Researcher: What surface does this nanobody cover on its target, the N-terminal MaoC-like dehydratase domain-containing protein from Virgibacillus dokdonensis?

The target is: MRYRQQIKLTNAWIKRYAQSIGAPLQQKNNAFIAPSTMPTIFWQCFPNPPLHNCVVIHGSQQFIYSKPLVSGMVLDCELTLVKRKKLDTYTFFVFELTCKYNNCICVVSTITLKQVGVSTEVKSNK

The starting binder is: QVQLQESGGGLVQAGGSLRLSCAASEHTSSIDKTGWFRQAPGKEREFVAAILELPELTYYADSVKGRFTISRDNAKRTQYLQMSSLKPEDTAVYYCAAQEFDYGSGVWRKYGYWGQGTQVTVSS

Predicted starting complex, target first:
Amino acid sequence: MRYRQQIKLTNAWIKRYAQSIGAPLQQKNNAFIAPSTMPTIFWQCFPNPPLHNCVVIHGSQQFIYSKPLVSGMVLDCELTLVKRKKLDTYTFFVFELTCKYNNCICVVSTITLKQVGVSTEVKSNK
Amino acid sequence: QVQLQESGGGLVQAGGSLRLSCAASEHTSSIDKTGWFRQAPGKEREFVAAILELPELTYYADSVKGRFTISRDNAKRTQYLQMSSLKPEDTAVYYCAAQEFDYGSGVWRKYGYWGQGTQVTVSS
């Protein structure tokens, strides 16, 4: 199961995210540097993100950077289900988010989720 | 608390056009995606279109692609649904909705804010 999305990093978006988490806004060469946790919110950009109809609990997140994310980048992002394990009361998921700029990996984010229910709300990101 | 108000509904002949508006009473930093849903009599509510403010992205149901365009005026805290080439099957009550993102967890929430709806009727 794979989901692909092109994501443009803008000054306004990085500034809003940094402010929302209380992080200082950092610059290099007239570009804002995204806080290291920012790939966490890239899920909102996918048109049918996995588990969108489910009640989920975050377990953990890990980020491995090869290159910092800066404003002006247009990232080619891929979200992949890498592990699924059904347990008695919940289903355990591991997803990997890979973000590339100019065909070179900038960050690999690993996110662990627990699914405990199914959402009854009508929603779709399509 | 955010309140959403739809306007622009009405009666139109098939092939015609309408523009719906959705105004927000205020916007908190946690609301970045707004959208439109519709419900025809005897049917379940269905997704129509959505727009994410940052980054700017738009999403459409297959049934409306190429005919409907969603847009946003940030200065007015208003989003619009331009409907063209309308068909009788587009007849429905159209609802504006807004979705919050949980910046701490990175998982979006359900659409938690809804307008009261505006009727669109397309006559054949």
């Amino acid at each position: 199961m794979r989901y692909r999305q092109q994501i443009k990093l803008t000054n306004a978006w990085i500034k809003r995210y940094a402010q929302s988490i209380g992080a200082p806004l950092q610059q290099k060469n007239n570009a804002f540097i995204a806080p290291s946790t920012m790939p966490t919110i890239f899920w909102q950009c996918f048109p049918n993100p996995p588990l969108h109809n489910c009640v989920v609990i975050h377990g953990s997140q890990q980020f491995i950077y090869s290159k910092p994310l800066v404003s002006g980048m247009v990232l080619d992002c891929e979200l992949t289900l890498v592990k699924r394990k059904k347990l008695d009361t919940y289903t355990f998921f591991v997803f990997e988010l890979t973000c590339k700029y100019n065909n070179c990996i900038c960050v690999v984010s690993t996110i662990t989720l627990k699914q405990v229910g199914v959402s009854t709300e009508v929603k779709s990101n399509k | 608390q955010v309140q959403l108000q739809e306007s622009g509904g009405g009666l139109v002949q098939a092939g015609g056009s309408l523009r719906l508006s959705c105004a927000a009473s205020e916007h908190t930093s946690s609301i970045d995606k707004t959208g439109w849903f519709r419900q025809a009599p005897g049917k379940e509510r269905e997704f129509v279109a959505a727009i994410l403010e940052l980054p700017e992205l738009t999403y459409y149901a297959d049934s409306v692609k190429g005919r409907f365009t969603i847009s946003r005026d940030n200065a007015k805290r208003t989003q619009y649904l331009q409907m063209s080439s309308l068909k009788p099957e587009d007849t429905a009550v159209y609802y504006c909705a807004a979705q919050e993102f949980d910046y701490g967890s990175g998982v979006w929430r359900k659409y938690g804010y809804w307008g009261q709806g505006t009727q669109v009727t397309v006559s054949s």

Modeller: It covers two helical stretches of the target, one bearing Trp13, Arg16 and Tyr17, the other Ile41, Trp43 and Gln44, and reaches a strand at His58. Numbering is sequential along each chain, with no antibody scheme. Every structure and outcome here is computed, and none is measured.

Researcher: Suppose we swap the binder's aspartate 32 to asparagine. What happens to predicted binding?

Modeller: Probably little change, so the baseline, our best design so far, stays. This CDR1 residue trades a salt bridge with target Arg16 for a hydrogen bond to target Gln44, which may compensate.

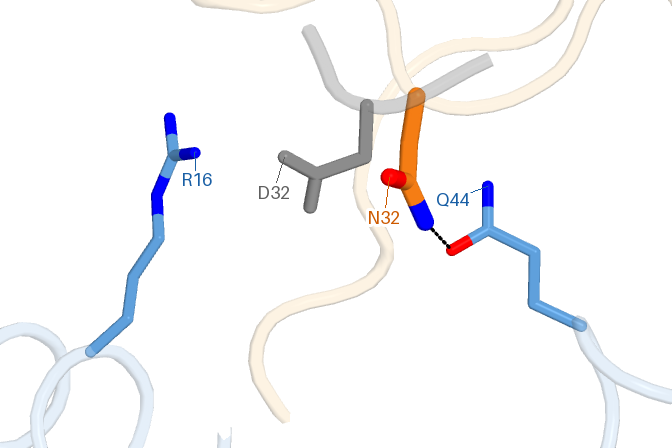
Aspartate 32 to asparagine near Arg16 and Gln44, with the old side chain gray, the new one orange and target residues blue. Each close-up shows one of several predicted models, with close polar atoms joined by dashes; the text goes by what most predictions agree on, which may be fewer bonds.

Researcher: Does glycine 106 to methionine push predicted affinity up or down?

Modeller: Neither, it seems, and the baseline stands. In CDR3, glycine only grazes the target, whereas methionine rests against target Thr40. But the binder shifts, and its Ser105 and Val107 lose contacts with target His58, perhaps cancelling the gain.

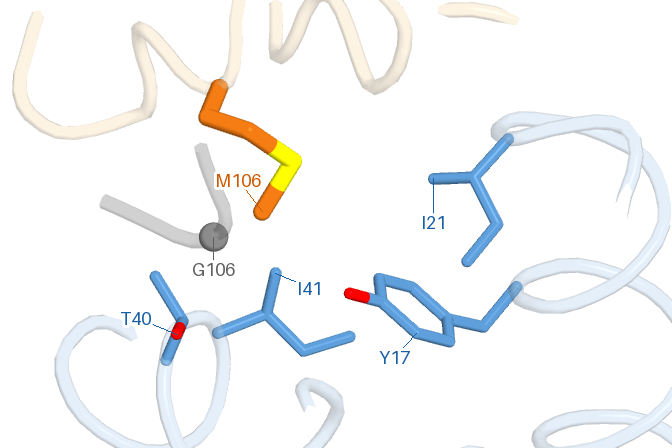
Glycine 106 to methionine near target Tyr17, Ile21, Thr40 and Ile41, with the old binder overlaid on the new pose.

Researcher: Do leucine 54 to lysine, proline 55 to lysine and tyrosine 103 to valine together weaken or strengthen the modelled grip?

Modeller: They weaken it. The original CDR2 pair lies against target Trp13, and Tyr103 in CDR3 covers target Tyr17, Ser20 and Ile41. Charges and a smaller side chain may suit these largely nonpolar contacts poorly, but the mutant cannot be placed reliably, and no single swap can be blamed.

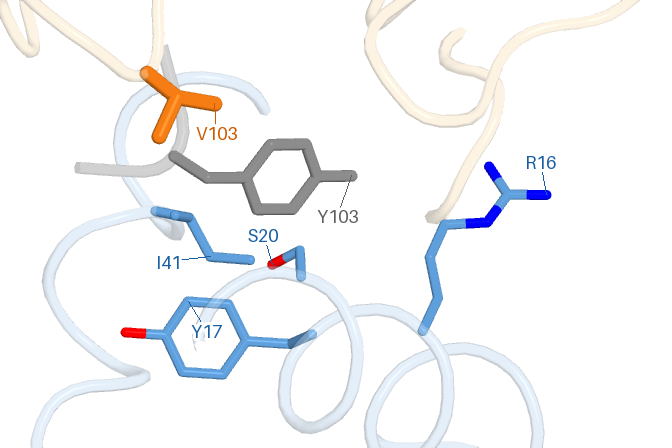
Tyrosine 103 to valine near target Arg16, Tyr17, Ser20 and Ile41, with the mutant overlaid on the earlier pose.

Researcher: Is the target predicted to be held less tightly after leucine 54 to valine alone?

Modeller: Yes, less tightly. Leucine nestles against target Ala12, Trp13 and Arg16, and its backbone hydrogen-bonds to Trp13. Shorter valine may fit less well, though its placement is too uncertain to tell.

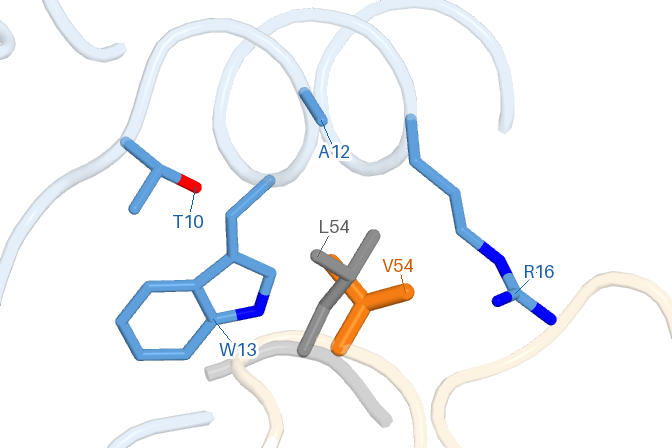
Leucine 54 to valine near target Thr10, Ala12, Trp13 and Arg16.

Researcher: Could phenylalanine 101 to tyrosine cost the binder some predicted grip?

Modeller: No, the grip tightens, and this mutant becomes the baseline. The CDR3 ring rests against target Gln44 before the swap and target Arg16 afterwards. A hydroxyl may suit these polar surroundings, although no new hydrogen bond appears.

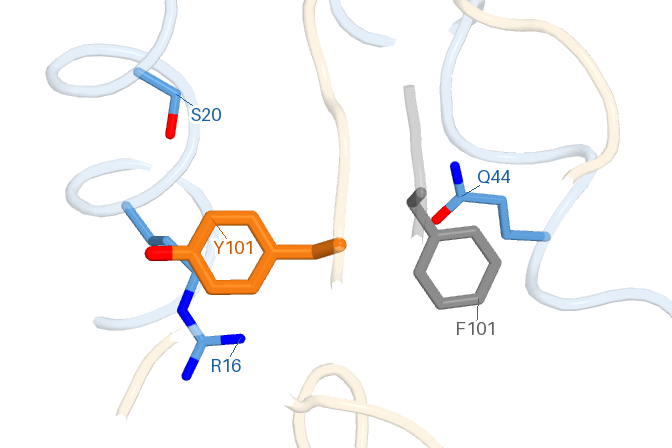
Phenylalanine 101 to tyrosine near target Arg16, Ser20 and Gln44.

Researcher: Does tyrosine 101 to glutamate favour or disfavour binding in the prediction?

Modeller: It disfavours it, so tyrosine stays. An acid near target Arg16 sounds attractive, yet no dependable binding arrangement emerges. I infer that the ring offers something charge cannot replace.

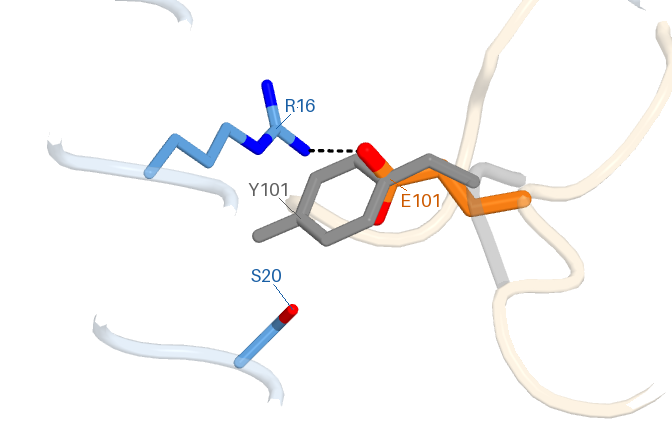
Tyrosine 101 to glutamate near target Arg16 and Ser20.

Researcher: Suppose we combine glycine 104 to serine, tryptophan 108 to tyrosine and lysine 110 to serine. What happens to modelled binding?

Modeller: It likely improves, and all three CDR3 swaps join the baseline. The binder settles differently. Ser104 brushes target Ser20 and Ile21, where glycine had no lasting contact. Tyr108 keeps tryptophan's contact with target Trp43, leaves the area around His52, and pairs backbones with Val56. Lys110 only skimmed target His52, whereas Ser110 hydrogen-bonds to the backbone of Leu51, Asn53 and Cys54. The binder's Tyr101 also gains hydrogen bonds to target Trp43 and His58. Pairing along the target's strand may explain the gain, but the credit belongs to the set.

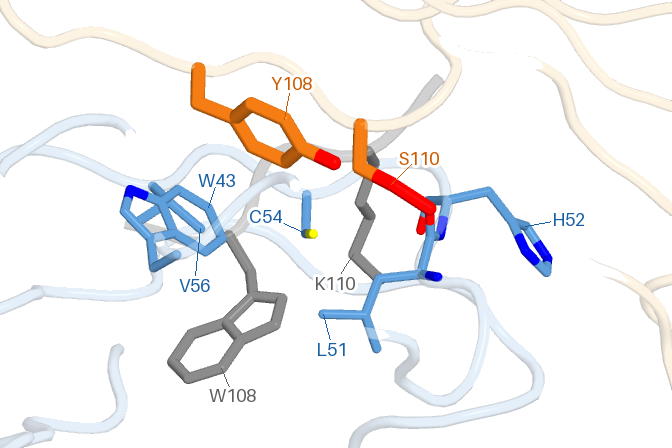
Tryptophan 108 to tyrosine and lysine 110 to serine near target Trp43, Leu51, His52, Cys54 and Val56, with the old binder overlaid on the new pose.

Researcher: Does returning tyrosine 101 to phenylalanine now push predicted affinity up or down?

Modeller: Down, sharply. Tyrosine sits among target Ile41, Trp43, Gln44 and His58, while phenylalanine keeps only Ile41 and cannot make the hydrogen bonds. The binder moves, its Glu53 loses a salt bridge with target Arg16, and its Gly106 unpairs from target His58. The hydroxyl seems to anchor the loop.

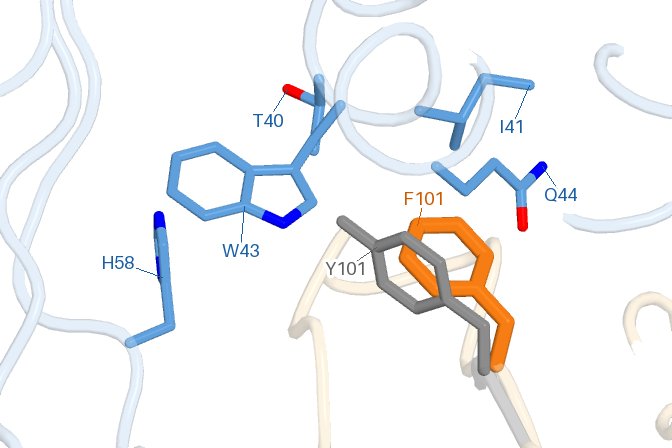
Tyrosine 101 to phenylalanine near target Thr40, Ile41, Trp43, Gln44 and His58.

Researcher: Do leucine 57 to isoleucine, tyrosine 101 to alanine and tyrosine 103 to phenylalanine weaken or strengthen the expected grip?

Modeller: They weaken it greatly, leaving no trustworthy placement. In the baseline, CDR2's Leu57 touches target Gln5 and Cys45, and Tyr103 hydrogen-bonds to target Trp13. Losing that hydroxyl along with the Tyr101 ring is a plausible cause, but the effects cannot be separated.

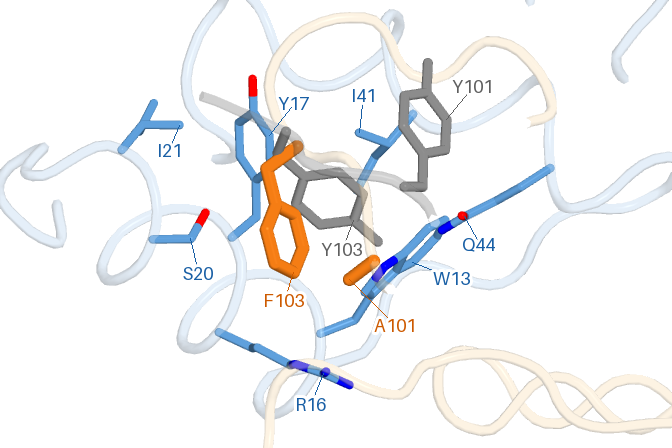
Tyrosine 103 to phenylalanine and tyrosine 101 to alanine near target Trp13, Arg16, Tyr17, Ile41 and Gln44.

Researcher: Is predicted binding looser after aspartate 32 to glycine, serine 110 to aspartate and tyrosine 111 to glutamate?

Modeller: Yes, much looser. Gly32 gives up the salt bridge with target Arg16. Asp110 loses serine's bonds to the target backbone and merely grazes Val55 and Ser119. Position 111 goes from skimming target Leu51 and Asn53 to skimming Lys123. The binder shifts too, and any of these swaps could contribute.

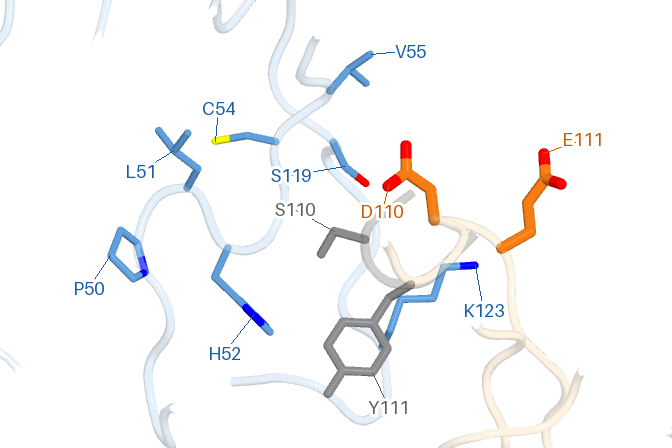
Serine 110 to aspartate and tyrosine 111 to glutamate near target Leu51, His52, Cys54, Val55, Ser119 and Lys123.

Researcher: Could restoring tyrosine 108 to tryptophan cost some modelled grip?

Modeller: Yes, a great deal. Tryptophan keeps the contacts with target Trp43 and Val56 and adds Leu51, but the binder's Tyr101 loses its hold on Trp43. The larger ring may disturb that neighbouring interaction.

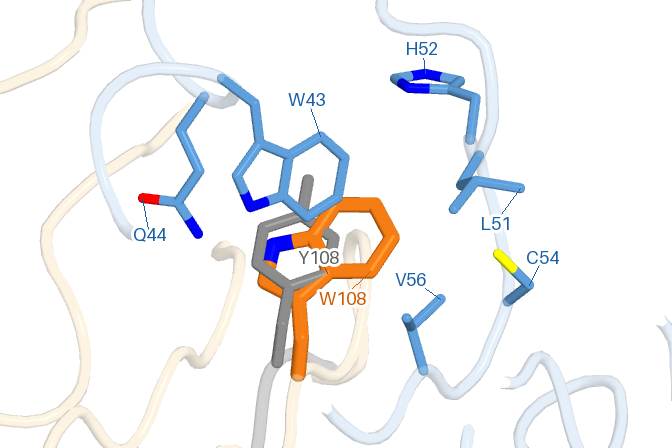
Tyrosine 108 to tryptophan near target Trp43, Gln44, Leu51, His52, Cys54 and Val56.

Researcher: Is tyrosine 103 to histidine expected to favour binding or disfavour it?

Modeller: To disfavour it strongly. Histidine still meets target Tyr17, Ser20 and Ile41, but loses Arg16 and the hydrogen bond to Trp13, perhaps for lack of reach. The binder's Tyr101 also lets go of target Trp43.

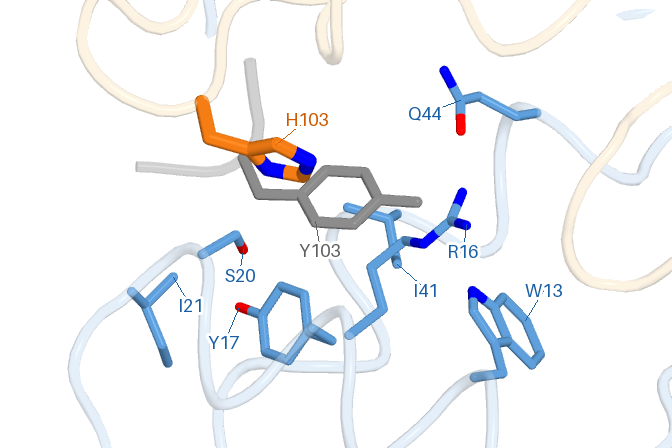
Tyrosine 103 to histidine near target Trp13, Arg16, Tyr17, Ser20 and Ile41.

Researcher: Suppose we swap proline 55 to alanine. What does the prediction say about binding?

Modeller: It likely improves, making this the baseline. Alanine keeps proline's contact with target Trp13 but drops Cys45. The binder's Leu54 moves its backbone hydrogen bond from target Trp13 to Thr10, and its Glu56 gains a salt bridge with target Lys8, while its Glu53 loses the one with Arg16. Removing proline's rigid ring may let CDR2 settle more comfortably.

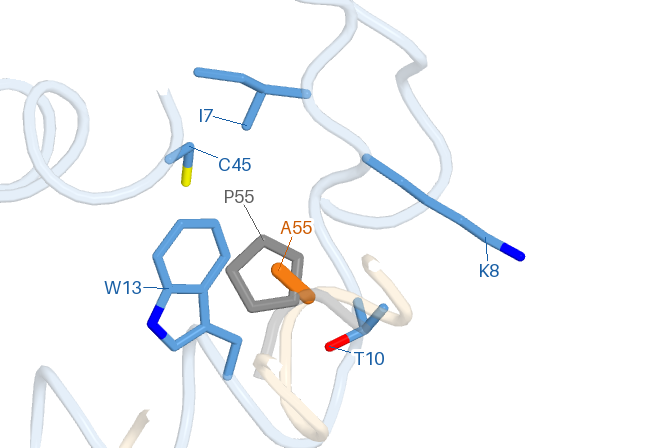
Proline 55 to alanine near target Ile7, Lys8, Thr10, Trp13 and Cys45.

Researcher: Does tyrosine 103 to phenylalanine, on its own, move predicted affinity up or down?

Modeller: Far down. The ring keeps target Tyr17, Ser20 and Ile41 and adds Ile21, but the hydrogen bond to Trp13 disappears, as do some binder contacts elsewhere. As with histidine, a ring without that bond seems insufficient.

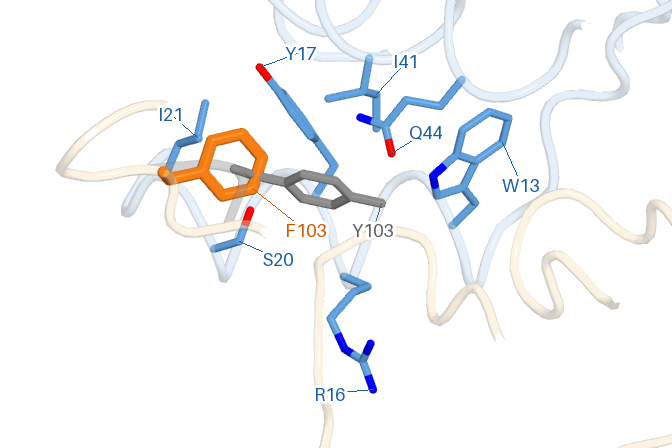
Tyrosine 103 to phenylalanine near target Trp13, Tyr17, Ser20, Ile21 and Ile41.

Researcher: On this baseline, does tyrosine 108 to tryptophan weaken or strengthen the computed grip?

Modeller: It weakens it. Tryptophan adds target Thr40, Ile41 and His58 to Trp43 and Val56, yet the binder's Tyr101 again parts from Trp43. Extra contact here apparently comes at a neighbour's expense.

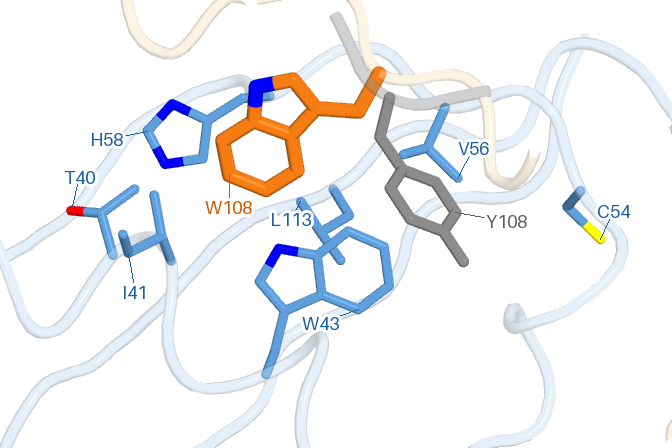
Tyrosine 108 to tryptophan near target Thr40, Ile41, Trp43, Val56 and His58.

Researcher: Is the target expected to be bound less tightly after leucine 54 to alanine, glycine 106 to aspartate and serine 110 to threonine?

Modeller: Yes, far less tightly. Ala54 keeps target Thr10 and Trp13 but loses Ala12 and Arg16. Asp106 retains the backbone pairing with target His58, and Thr110 still bonds to the target backbone while adding Trp43 and Leu51. Elsewhere, the binder's Tyr59 loses its hydrogen bond to target Cys45. Shortening Leu54 may hurt, as with valine, but this mutant does not isolate it.

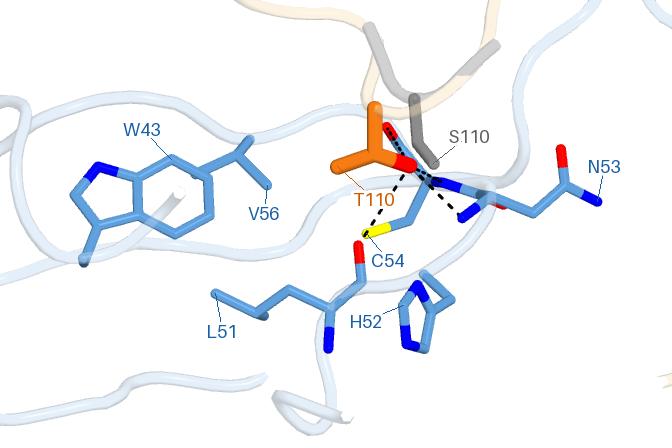
Serine 110 to threonine near target Trp43, Leu51, His52, Asn53, Cys54 and Val56.

Researcher: Could returning serine 104 to glycine cost some predicted grip?

Modeller: Yes, the grip loosens. Both residues only brush target Ser20 and Ile21, so their own contacts do not explain it. The binder's Tyr101 loses its hydrogen bond to target Trp43, hinting that flexible glycine holds the loop less steadily.

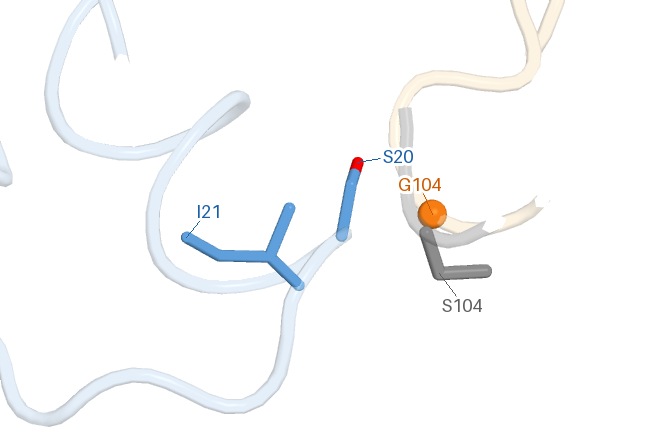
Serine 104 to glycine near target Ser20 and Ile21.

Researcher: Do leucine 54 to phenylalanine, valine 107 to isoleucine and serine 110 to phenylalanine favour or disfavour modelled binding?

Modeller: They disfavour it heavily. Phe54 keeps leucine's contacts, and Ile107, like valine, only skims the target's strand. Phe110 leans against target Trp43, Cys54 and Val56, losing serine's contact with His52 and its hydrogen bond to Asn53. The binder's Tyr101 also loses target His58. Bulk at 110 is a suspect, though the swaps come together.

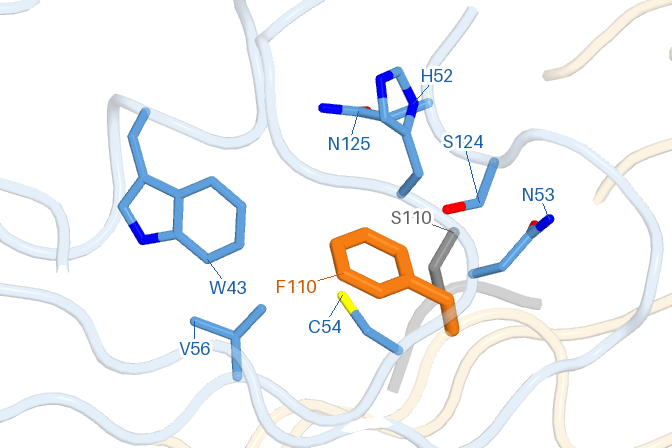
Serine 110 to phenylalanine near target Trp43, His52, Asn53, Cys54 and Val56.

Researcher: Which design comes out best overall?

Modeller: The baseline carrying Ala55, Tyr101, Ser104, Tyr108 and Ser110. It is predicted to bind far better than the start, with a confidently modelled interface.

Its sequence is: QVQLQESGGGLVQAGGSLRLSCAASEHTSSIDKTGWFRQAPGKEREFVAAILELAELTYYADSVKGRFTISRDNAKRTQYLQMSSLKPEDTAVYYCAAQEYDYSSGVYRSYGYWGQGTQVTVSS

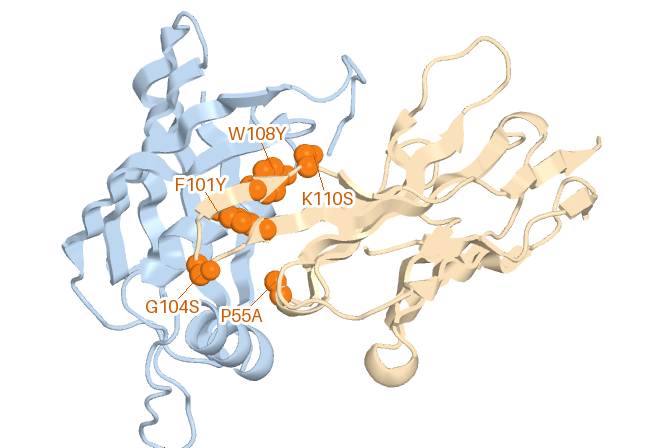
The whole final complex, with the target pale blue, the binder pale orange and side chains that differ from the start as orange spheres.

Researcher: What does this target want from a binder?

Modeller: The predictions favour tyrosines at binder positions 101 and 103, each supplying a ring and a hydrogen-bonding hydroxyl: the first to target Trp43 and His58, the second to Trp13. They favour backbone pairing from binder Gly106, Tyr108 and Ser110 to target His58, Val56 and Cys54, with tyrosine at 108 and serine at 104. Small, polar serine also appears to suit 110, although that position is never changed alone. In CDR2, they favour leucine at 54 against the target's Trp13 helix, with alanine at 55.

They argue against removing either key hydroxyl, putting glutamate at 101 or histidine at 103, shortening 54, enlarging 108 to tryptophan or returning 104 to glycine. Added contacts tend not to help predicted binding when they come with a loss of Tyr101's hold on the target.